The starting design was a 94-residue helical minibinder that lay against integration host factor subunit alpha mainly through its second and third helices.

Target sequence: MAGTGKTVTRVDLCEAVYQKVGLSRTESSAFVELVLKEITDCLERGETVKLSSFGSFMVRKKGQRIGRNPKTGTEVPISPRRVMVFKPSAILKQRINGQQANGKMNGESAPSEFSAETE

Starting design: DESLVQEAQRDATAELREAERLLAEATGLSRRERRYAERVVRILRRVLRRLKAAAEREGPGTNDPDLVITFLLVRAGAVLLQPRIRRIEREAAQ

Here is the predicted structure of the unmutated complex.
């Protein structure tokens, strides 16, 4: 995998659409904005965005918690908030790591071929 | 062996079809809600058609990441439209 540490931006998405789809730059930007806005609207409603074989975007509520002042040890409340969490699918994790899904074990590693292990 | 582009294309195509089906079967959408959903479908369909043509030009074994990400964007739009329609239909039935 190339581009370790590279941040893909909204402009990069728009450029990809422009180059590959052949829409104008304005149309390309509008398309990307549409998709991102739909994701945002869904998450603002507290709903999950699930793209099978890719991953899920979820909203989790972090309740009020107790933190500690590291200097004094004094406990202080941490305000509630919502955070967005992305949970990749197992297939995506395998692609990122370069691993093959293999219910096995092959001859070098698979009498009965399949174990209780995932992947 | 299916390439990443072929997989992305298949997935985007399937999700857009499902969104189109839900929209065609929906009866509880207001005029404004229907116009919005129809506009989204038109955009996604146009983008998908152009992407398919681009993938054909590059050949069946291409794994061009720009094609993959753009098919993913179409798929995301189609997937997100579906629960929007289902929620409206569910609320209209209550």
């Amino acid at each position: 995998m190339a581009g370790t540490g590279k941040t893909v931006t909204r402009v990069d998405l728009c450029e990809a659409v422009y180059q590959k789809v052949g829409l104008s730059r304005t149309e390309s930007s509008a398309f990307v904005e549409l998709v991102l806005k739909e994701i945002t609207d869904c998450l603002e409603r507290g709903e999950t965005v699930k793209l099978s074989s890719f991953g899920s975007f979820m909203v989790r509520k972090k309740g009020q918690r107790i933190g500690r002042n590291p200097k004094t040890g004094t406990e202080v409340p941490i305000s509630p908030r919502r955070v967005m969490v992305f949970k990749p699918s197992a297939i995506l994790k395998q692609r990122i790591n370069g691993q093959q899904a293999n219910g096995k074990m092959n001859g070098e590693s698979a009498p009965s071929e399949f174990s209780a292990e995932t992947e | 062996d299916e390439s990443l582009v072929q997989e992305a294309q298949r997935d985007a195509t399937a999700e857009l079809r499902e969104a189109e089906r839900l929209l065609a079967e929906a009866t509880g959408l207001s005029r404004r809600e229907r116009r919005y959903a129809e506009r989204v479908v038109r955009i996604l369909r146009r983008v998908l058609r152009r992407l398919k043509a681009a993938a054909e030009r590059e050949g069946p074994g291409t794994n061009d990441p720009d094609l993959v990400i753009t098919f993913l964007l179409v798929r995301a739009g189609a997937v997100l439209l579906q629960p929007r329609i289902r929620r409206i239909e569910r609320e209209a039935a209550q």

Binder Val47, Leu72, Leu73, Val79 and Leu80 covered a hydrophobic stretch of the target running from the helical residues Val21, Phe31 and Val35 to the strand residues Val49, Leu51 and Phe54. Around it, salt bridges joined binder Glu58 and Asp64 to target Lys20, binder Arg84 to target Glu38 and Asp41, and binder Glu7 to target Arg95. All structures and effects on binding were computed, and none was measured in the laboratory.

Consider Leu67Glu, which was predicted to worsen binding. Leu67, in binder helix 3, rested against target Lys20, and the glutamate did the same without forming a salt bridge. The lysine already had acidic partners, so a nonpolar neighbor for its hydrocarbon stem may have been more useful than another charge. The starting design was kept.

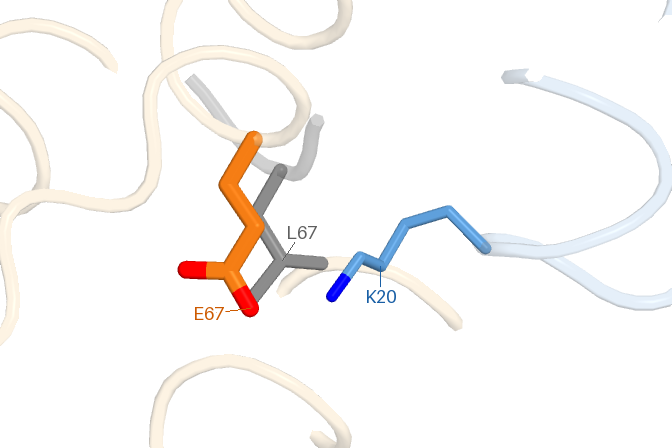
Binder Leu67Glu beside target Lys20, with the old side chain in gray, the new one in orange and the target in blue. Dashes in these pictures mark polar contacts in a single prediction; the text counts only contacts that most of the models share.

For Ala54Asp/Thr70Trp/Arg87Glu, the predicted consequence was much weaker binding. Binder Ala54 had grazed target Lys20, binder Thr70 had lightly touched target Ala16, Val17, Val21 and Phe31, and binder Arg87 had lain against target Arg45 despite their like charges. The variant could not be placed reliably and was dropped. Crowding by the tryptophan was plausible, but could not be separated from the effects of the added acids.

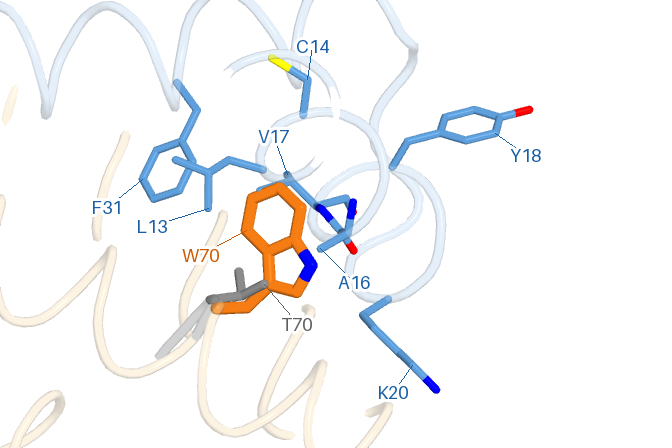
Thr70Trp, with the variant laid onto the earlier design's pose, among target Leu13, Ala16, Val17, Lys20 and Phe31.

Between the best design so far and the Val47Tyr/Leu73Phe variant, the better predicted binder was the former, by a wide margin. Binder Val47 and Leu73 had both met target Phe31, with the valine also reaching target Val21 and the leucine target Val35. No dependable arrangement emerged for the variant, perhaps because this patch lacked room for one or both aromatic rings.

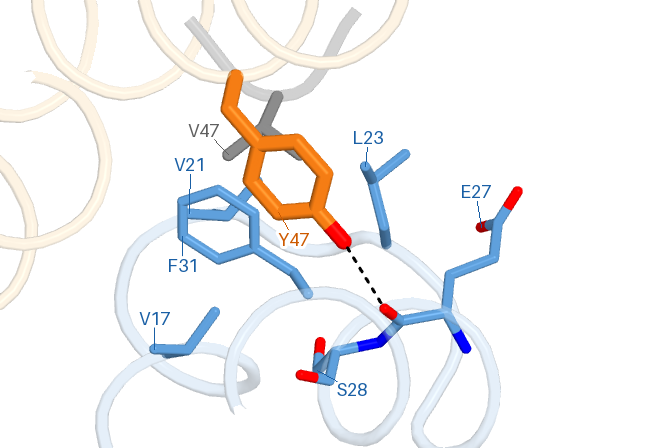
Val47Tyr with target Val17, Val21, Leu23, Glu27, Ser28 and Phe31.

Val47Leu/Asp64Ala/Leu67Pro was evaluated for its effect on binding, and the prediction was strongly unfavorable. The changes enlarged the side chain facing target Val21 and Phe31, removed the loop carboxylate paired with target Lys20, and put proline near the start of helix 3, where leucine had touched that lysine. Any could have contributed, and the modelled complex was too uncertain to distinguish them. None was retained.

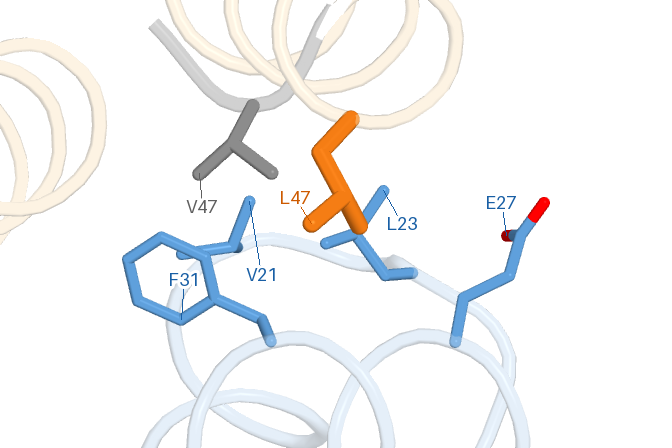
Val47Leu with target Val21, Leu23, Glu27 and Phe31.

In predicted binding, the Leu4Tyr/Ala54Ser variant was improved, and it became the best design so far. Tyr4, in binder helix 1, leaned on target Arg95 as the leucine had. In helix 2, Ser54 turned a glancing contact into a hydrogen bond with the backbone of target Lys20, which binder Leu51 now also touched. Binder Arg50 and Val74 lost contact with target Leu23 and Phe31, respectively. A small hydroxyl reaching the backbone offered a reasonable explanation, although neither change was tested alone.

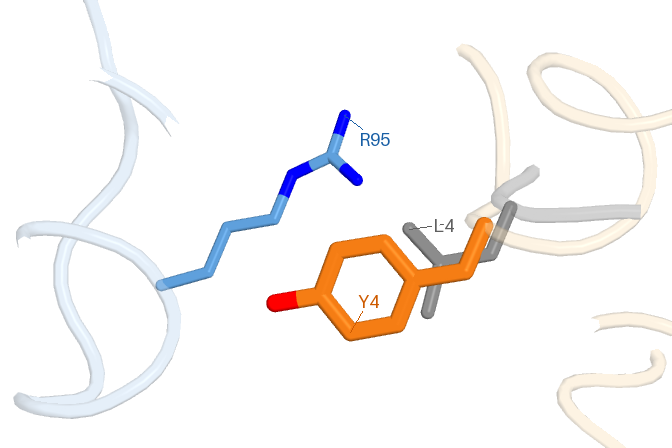
Leu4Tyr beside target Arg95.

Consider next Leu72Ile/Gly77Leu/Pro83Asn, which improved computed binding and was carried forward. In binder helix 3, Gly77 had scarcely reached target Val35, whereas Leu77 nestled against target Phe31, Leu34, Val35 and Glu38. Binder Ile72 preserved the contact with target Phe54, and position 83 had no steady partner before or after. Binder Leu73 gained target Leu13, while binder Val40, Leu44 and Arg75 gave up some interactions. Filling a hydrophobic gap probably helped, but removing a proline from within the helix may also have mattered.

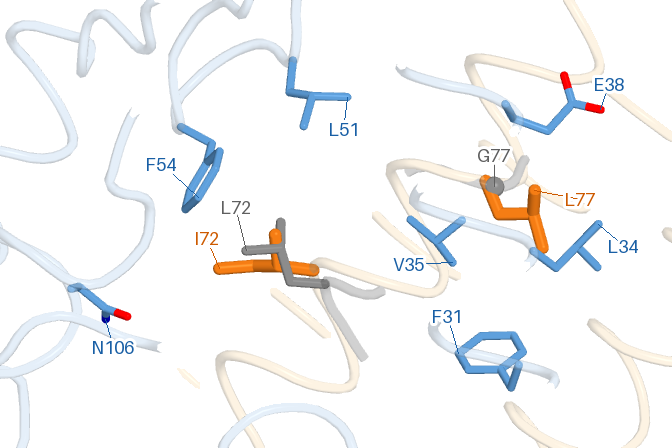
Gly77Leu and Leu72Ile with target Phe31, Leu34, Val35, Glu38, Leu51 and Phe54.

With Tyr4Ile/Thr70Val/Arg75Lys, the prediction was that binding held. Binder Ile4 kept the tyrosine's contacts with target Leu92 and Arg95 and added Gln99, while binder Val70 touched target Ala16 as well as Val17. Binder Lys75 hydrogen-bonded to the target backbone at Leu51, where arginine had used Ser52. Similar interactions seemed to have replaced the old ones, and the changes were not adopted.

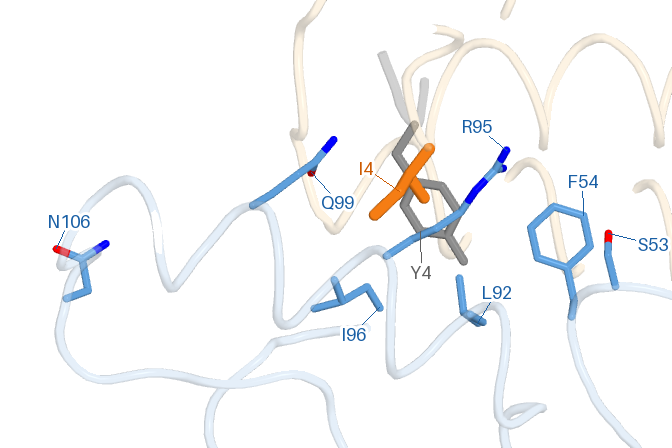
Tyr4Ile with target residues including Phe54, Leu92, Arg95 and Gln99.

Of the best design so far and the Thr70Ile variant, neither was the clearly better predicted binder. Binder Thr70 sat against target Val17, and isoleucine extended this contact to Ala16, Lys20 and Val21. However, binder Leu51 lost target Lys20 and Val21, and binder Arg50 lost its hydrogen bond to the target Val21 backbone. Gains on helix 3 may thus have been offset on helix 2. Threonine stayed.

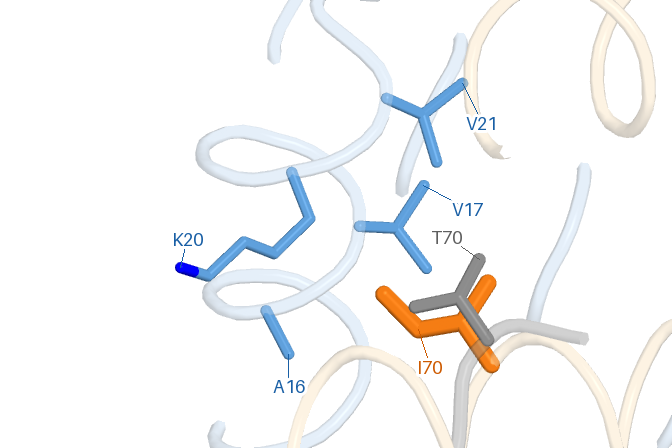
Thr70Ile with target Ala16, Val17, Lys20 and Val21.

Leu80Ala was assessed, and the computed effect on binding was neutral. Binder Leu80 had reached target Glu38, Ile39, Cys42 and Val49, of which alanine kept only Glu38. New contacts possibly compensated: binder Val79 met target Val49, binder Ile43 met target Leu34, and binder Arg90 formed a salt bridge with target Glu47. A large side chain appeared dispensable here, though alanine was not taken forward.

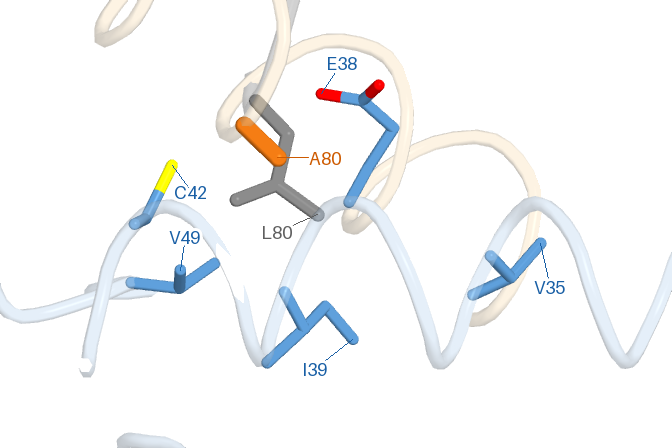
Leu80Ala with target Val35, Glu38, Ile39, Cys42 and Val49.

As for modelled binding, the Leu80Pro variant was improved, making it the best design so far. The proline retained target Glu38, Cys42 and Val49 but not Ile39, and binder Leu73 lost target Phe31. Proline usually disturbs a helix, yet its compact nonpolar ring may have fitted this junction of target helix and strand, or usefully adjusted helix 3. The contacts alone did not explain the gain.

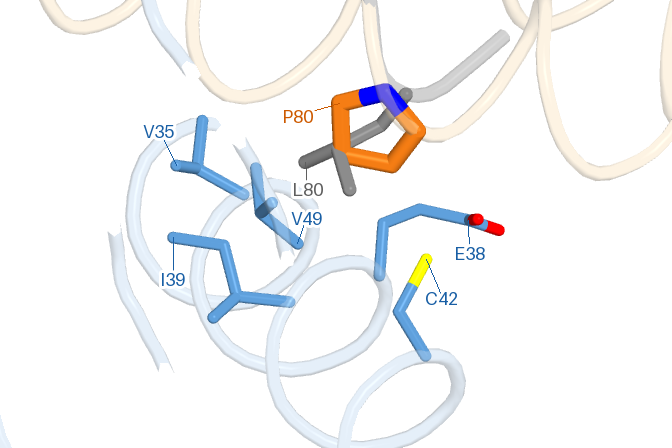
Leu80Pro with target Val35, Glu38, Ile39, Cys42 and Val49.

Consider Tyr36Asn/Val47Glu, which weakened predicted binding and was set aside. In binder helix 2, Tyr36 had lain against target Glu38 and hydrogen-bonded to it, whereas the shorter asparagine found no lasting partner. Binder Glu47 kept target Phe31 but lost Val21. Among other shifts, binder Leu77 lost target Val35. Both the missing tyrosine interaction and a carboxylate on a hydrophobic surface were plausible costs.

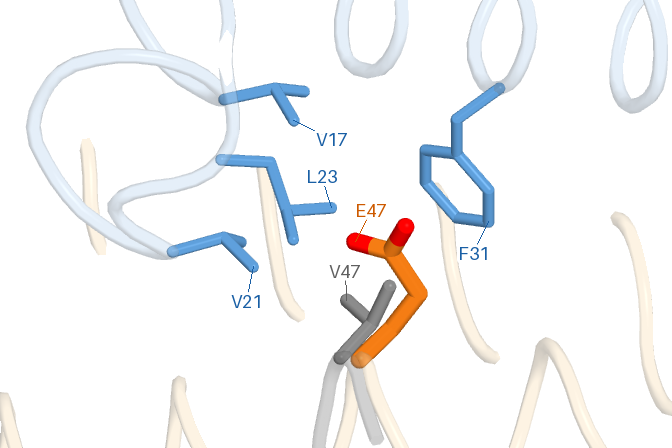
Val47Glu with target Val17, Val21, Leu23 and Phe31.

For Glu7Asn/Ile69Val/Val79Glu, the expected consequence was poorer binding. Binder Asn7 could not maintain the salt bridge to target Arg95, and binder Glu79 only skimmed target Val49, Lys50 and Leu51, where valine had rested on Leu51. Binder position 69 remained marginally in touch with target Leu13. The lost charge pair, the lost nonpolar contact or both probably accounted for the decline, and the variant was discarded.

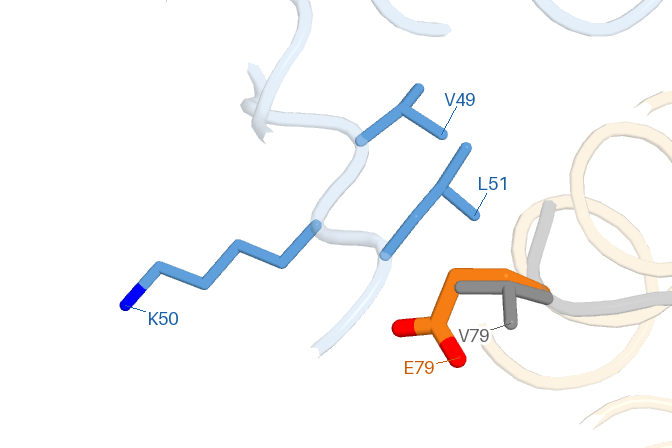
Val79Glu with target Val49, Lys50 and Leu51.

Between the best design so far and Tyr36Arg/Ile43Leu, the prediction favored neither, so the former stood. Binder Arg36 formed salt bridges with target Glu38 and Asp41 in place of the tyrosine's hydrogen bond, but approached the positive target Lys37, and binder Arg84 lost its own bridge to Asp41. Binder Leu43 touched target Phe31 as isoleucine had. Charge pairing appeared largely to have been redistributed.

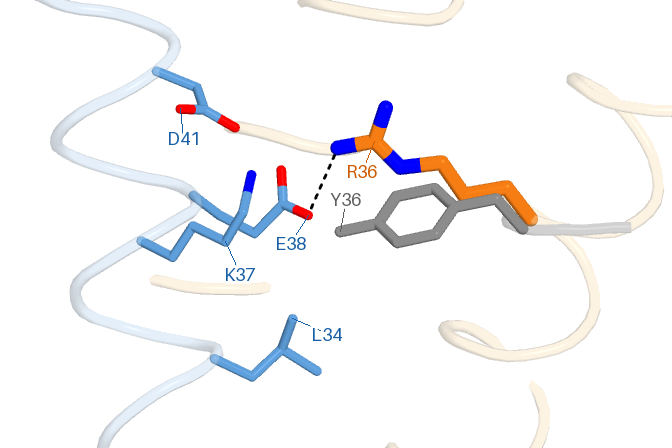
Tyr36Arg with target Leu34, Lys37, Glu38 and Asp41.

Arg46Tyr/Leu51Trp/Leu77Phe was evaluated, and its predicted effect on binding was highly unfavorable. Binder Arg46 had paired with target Glu27, binder Leu51 had adjoined target Lys20, and binder Leu77 had occupied the space by target Phe31, Leu34, Val35 and Glu38. The variant had no trustworthy placement and was not kept. The aromatic rings may have overfilled the interface, but no single change could be blamed.

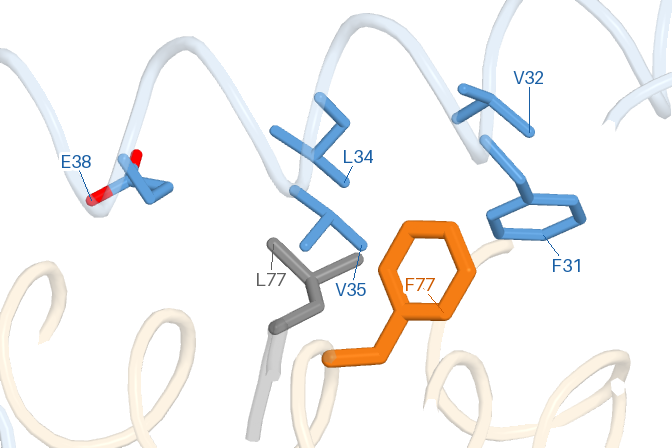
Leu77Phe with target Phe31, Val32, Leu34, Val35 and Glu38.

In computed binding, the Arg46Ala variant was essentially unchanged. Alanine removed the salt bridge from binder helix 2 to target Glu27 and made no steady contact of its own. That pair therefore seemed to contribute little, as is common for charges accessible to water, and its loss alone was unlikely to explain the preceding result. Arginine was left in place.

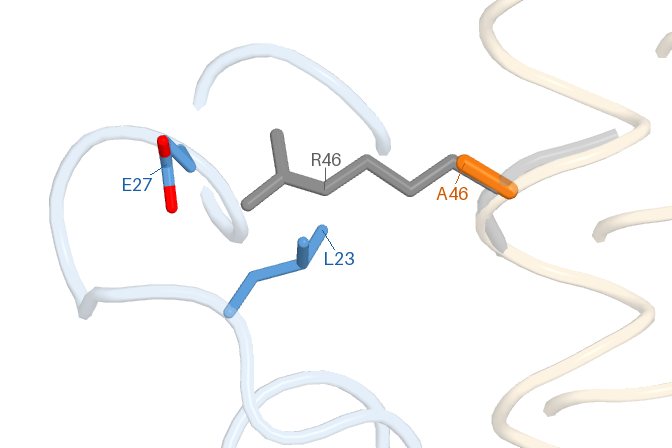
Arg46Ala with target Leu23 and Glu27.

Consider Tyr4Ile on its own, which left predicted binding about the same and was not adopted. Both binder side chains lay against target Arg95, suggesting that this contact did not require an aromatic ring. This also pointed indirectly to binder Ser54 as the more useful part of Leu4Tyr/Ala54Ser.

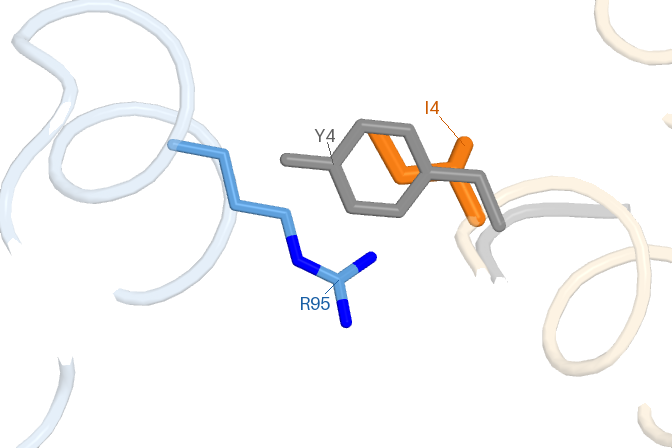
Tyr4Ile beside target Arg95.

With Ile69Thr, binding was predicted to hold. Isoleucine and threonine alike only brushed target Leu13, so this position in binder helix 3 was probably too peripheral for a smaller, more polar side chain to matter. Isoleucine was retained.

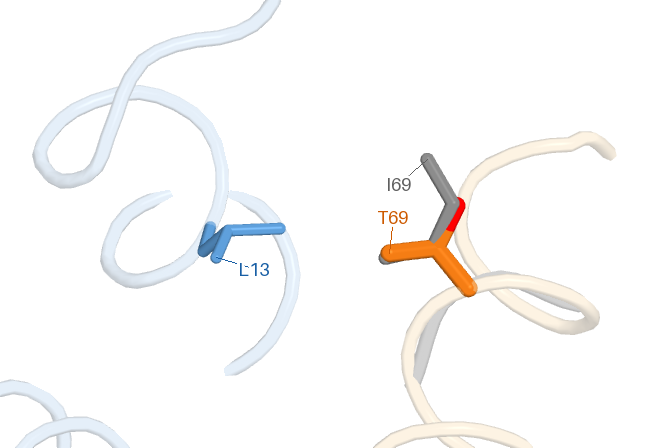
Ile69Thr beside target Leu13.

The best design overall carried Leu4Tyr/Ala54Ser/Leu72Ile/Gly77Leu/Leu80Pro/Pro83Asn. It was predicted to bind far better than the starting design, and its interface was modelled with confidence.

Final design: DESYVQEAQRDATAELREAERLLAEATGLSRRERRYAERVVRILRRVLRRLKASAEREGPGTNDPDLVITFILVRALAVPLQNRIRRIEREAAQ

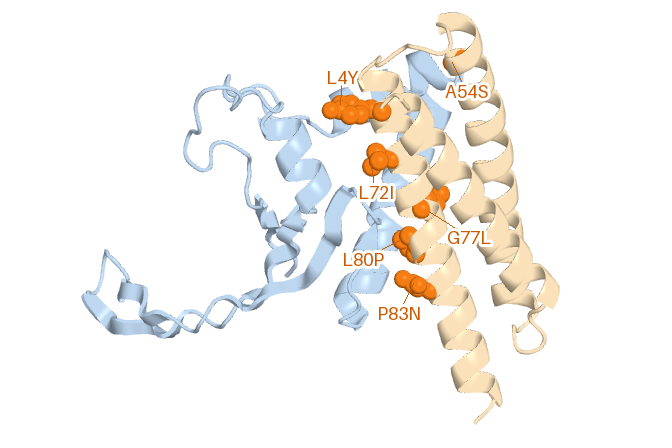
The whole final complex, with the target in pale blue, the binder in pale orange and the side chains that differ from the start as orange spheres.

Taken together, the predictions favored moderately sized aliphatic side chains over the target's hydrophobic stretch: binder Val47 on target Val21 and Phe31, binder Leu73 on target Leu13 and Val35, binder Leu77 on target Phe31, Leu34 and Val35, and binder Val79 on target Leu51. At binder position 80, facing target Cys42 and Val49, proline was preferred, while alanine only matched leucine. The favored polar surroundings included binder Ser54 at the backbone of target Lys20, binder Glu58 and Asp64 at its charged tip, and binder Glu7 at target Arg95. Near target Glu38, either tyrosine or arginine served at binder position 36. Binder positions 4, 46, 69 and 70 tolerated the single changes tried, and extra contacts did not by themselves improve predicted binding.

The predictions disfavored glutamate in place of binder Leu67, as well as combinations that put acids at nonpolar positions 47 or 79, introduced large aromatics at 47, 51, 70, 73 or 77, or disrupted the residues around target Lys20. Because those combinations altered several residues at once, they argued against excess bulk and misplaced charge in general more firmly than against any one change.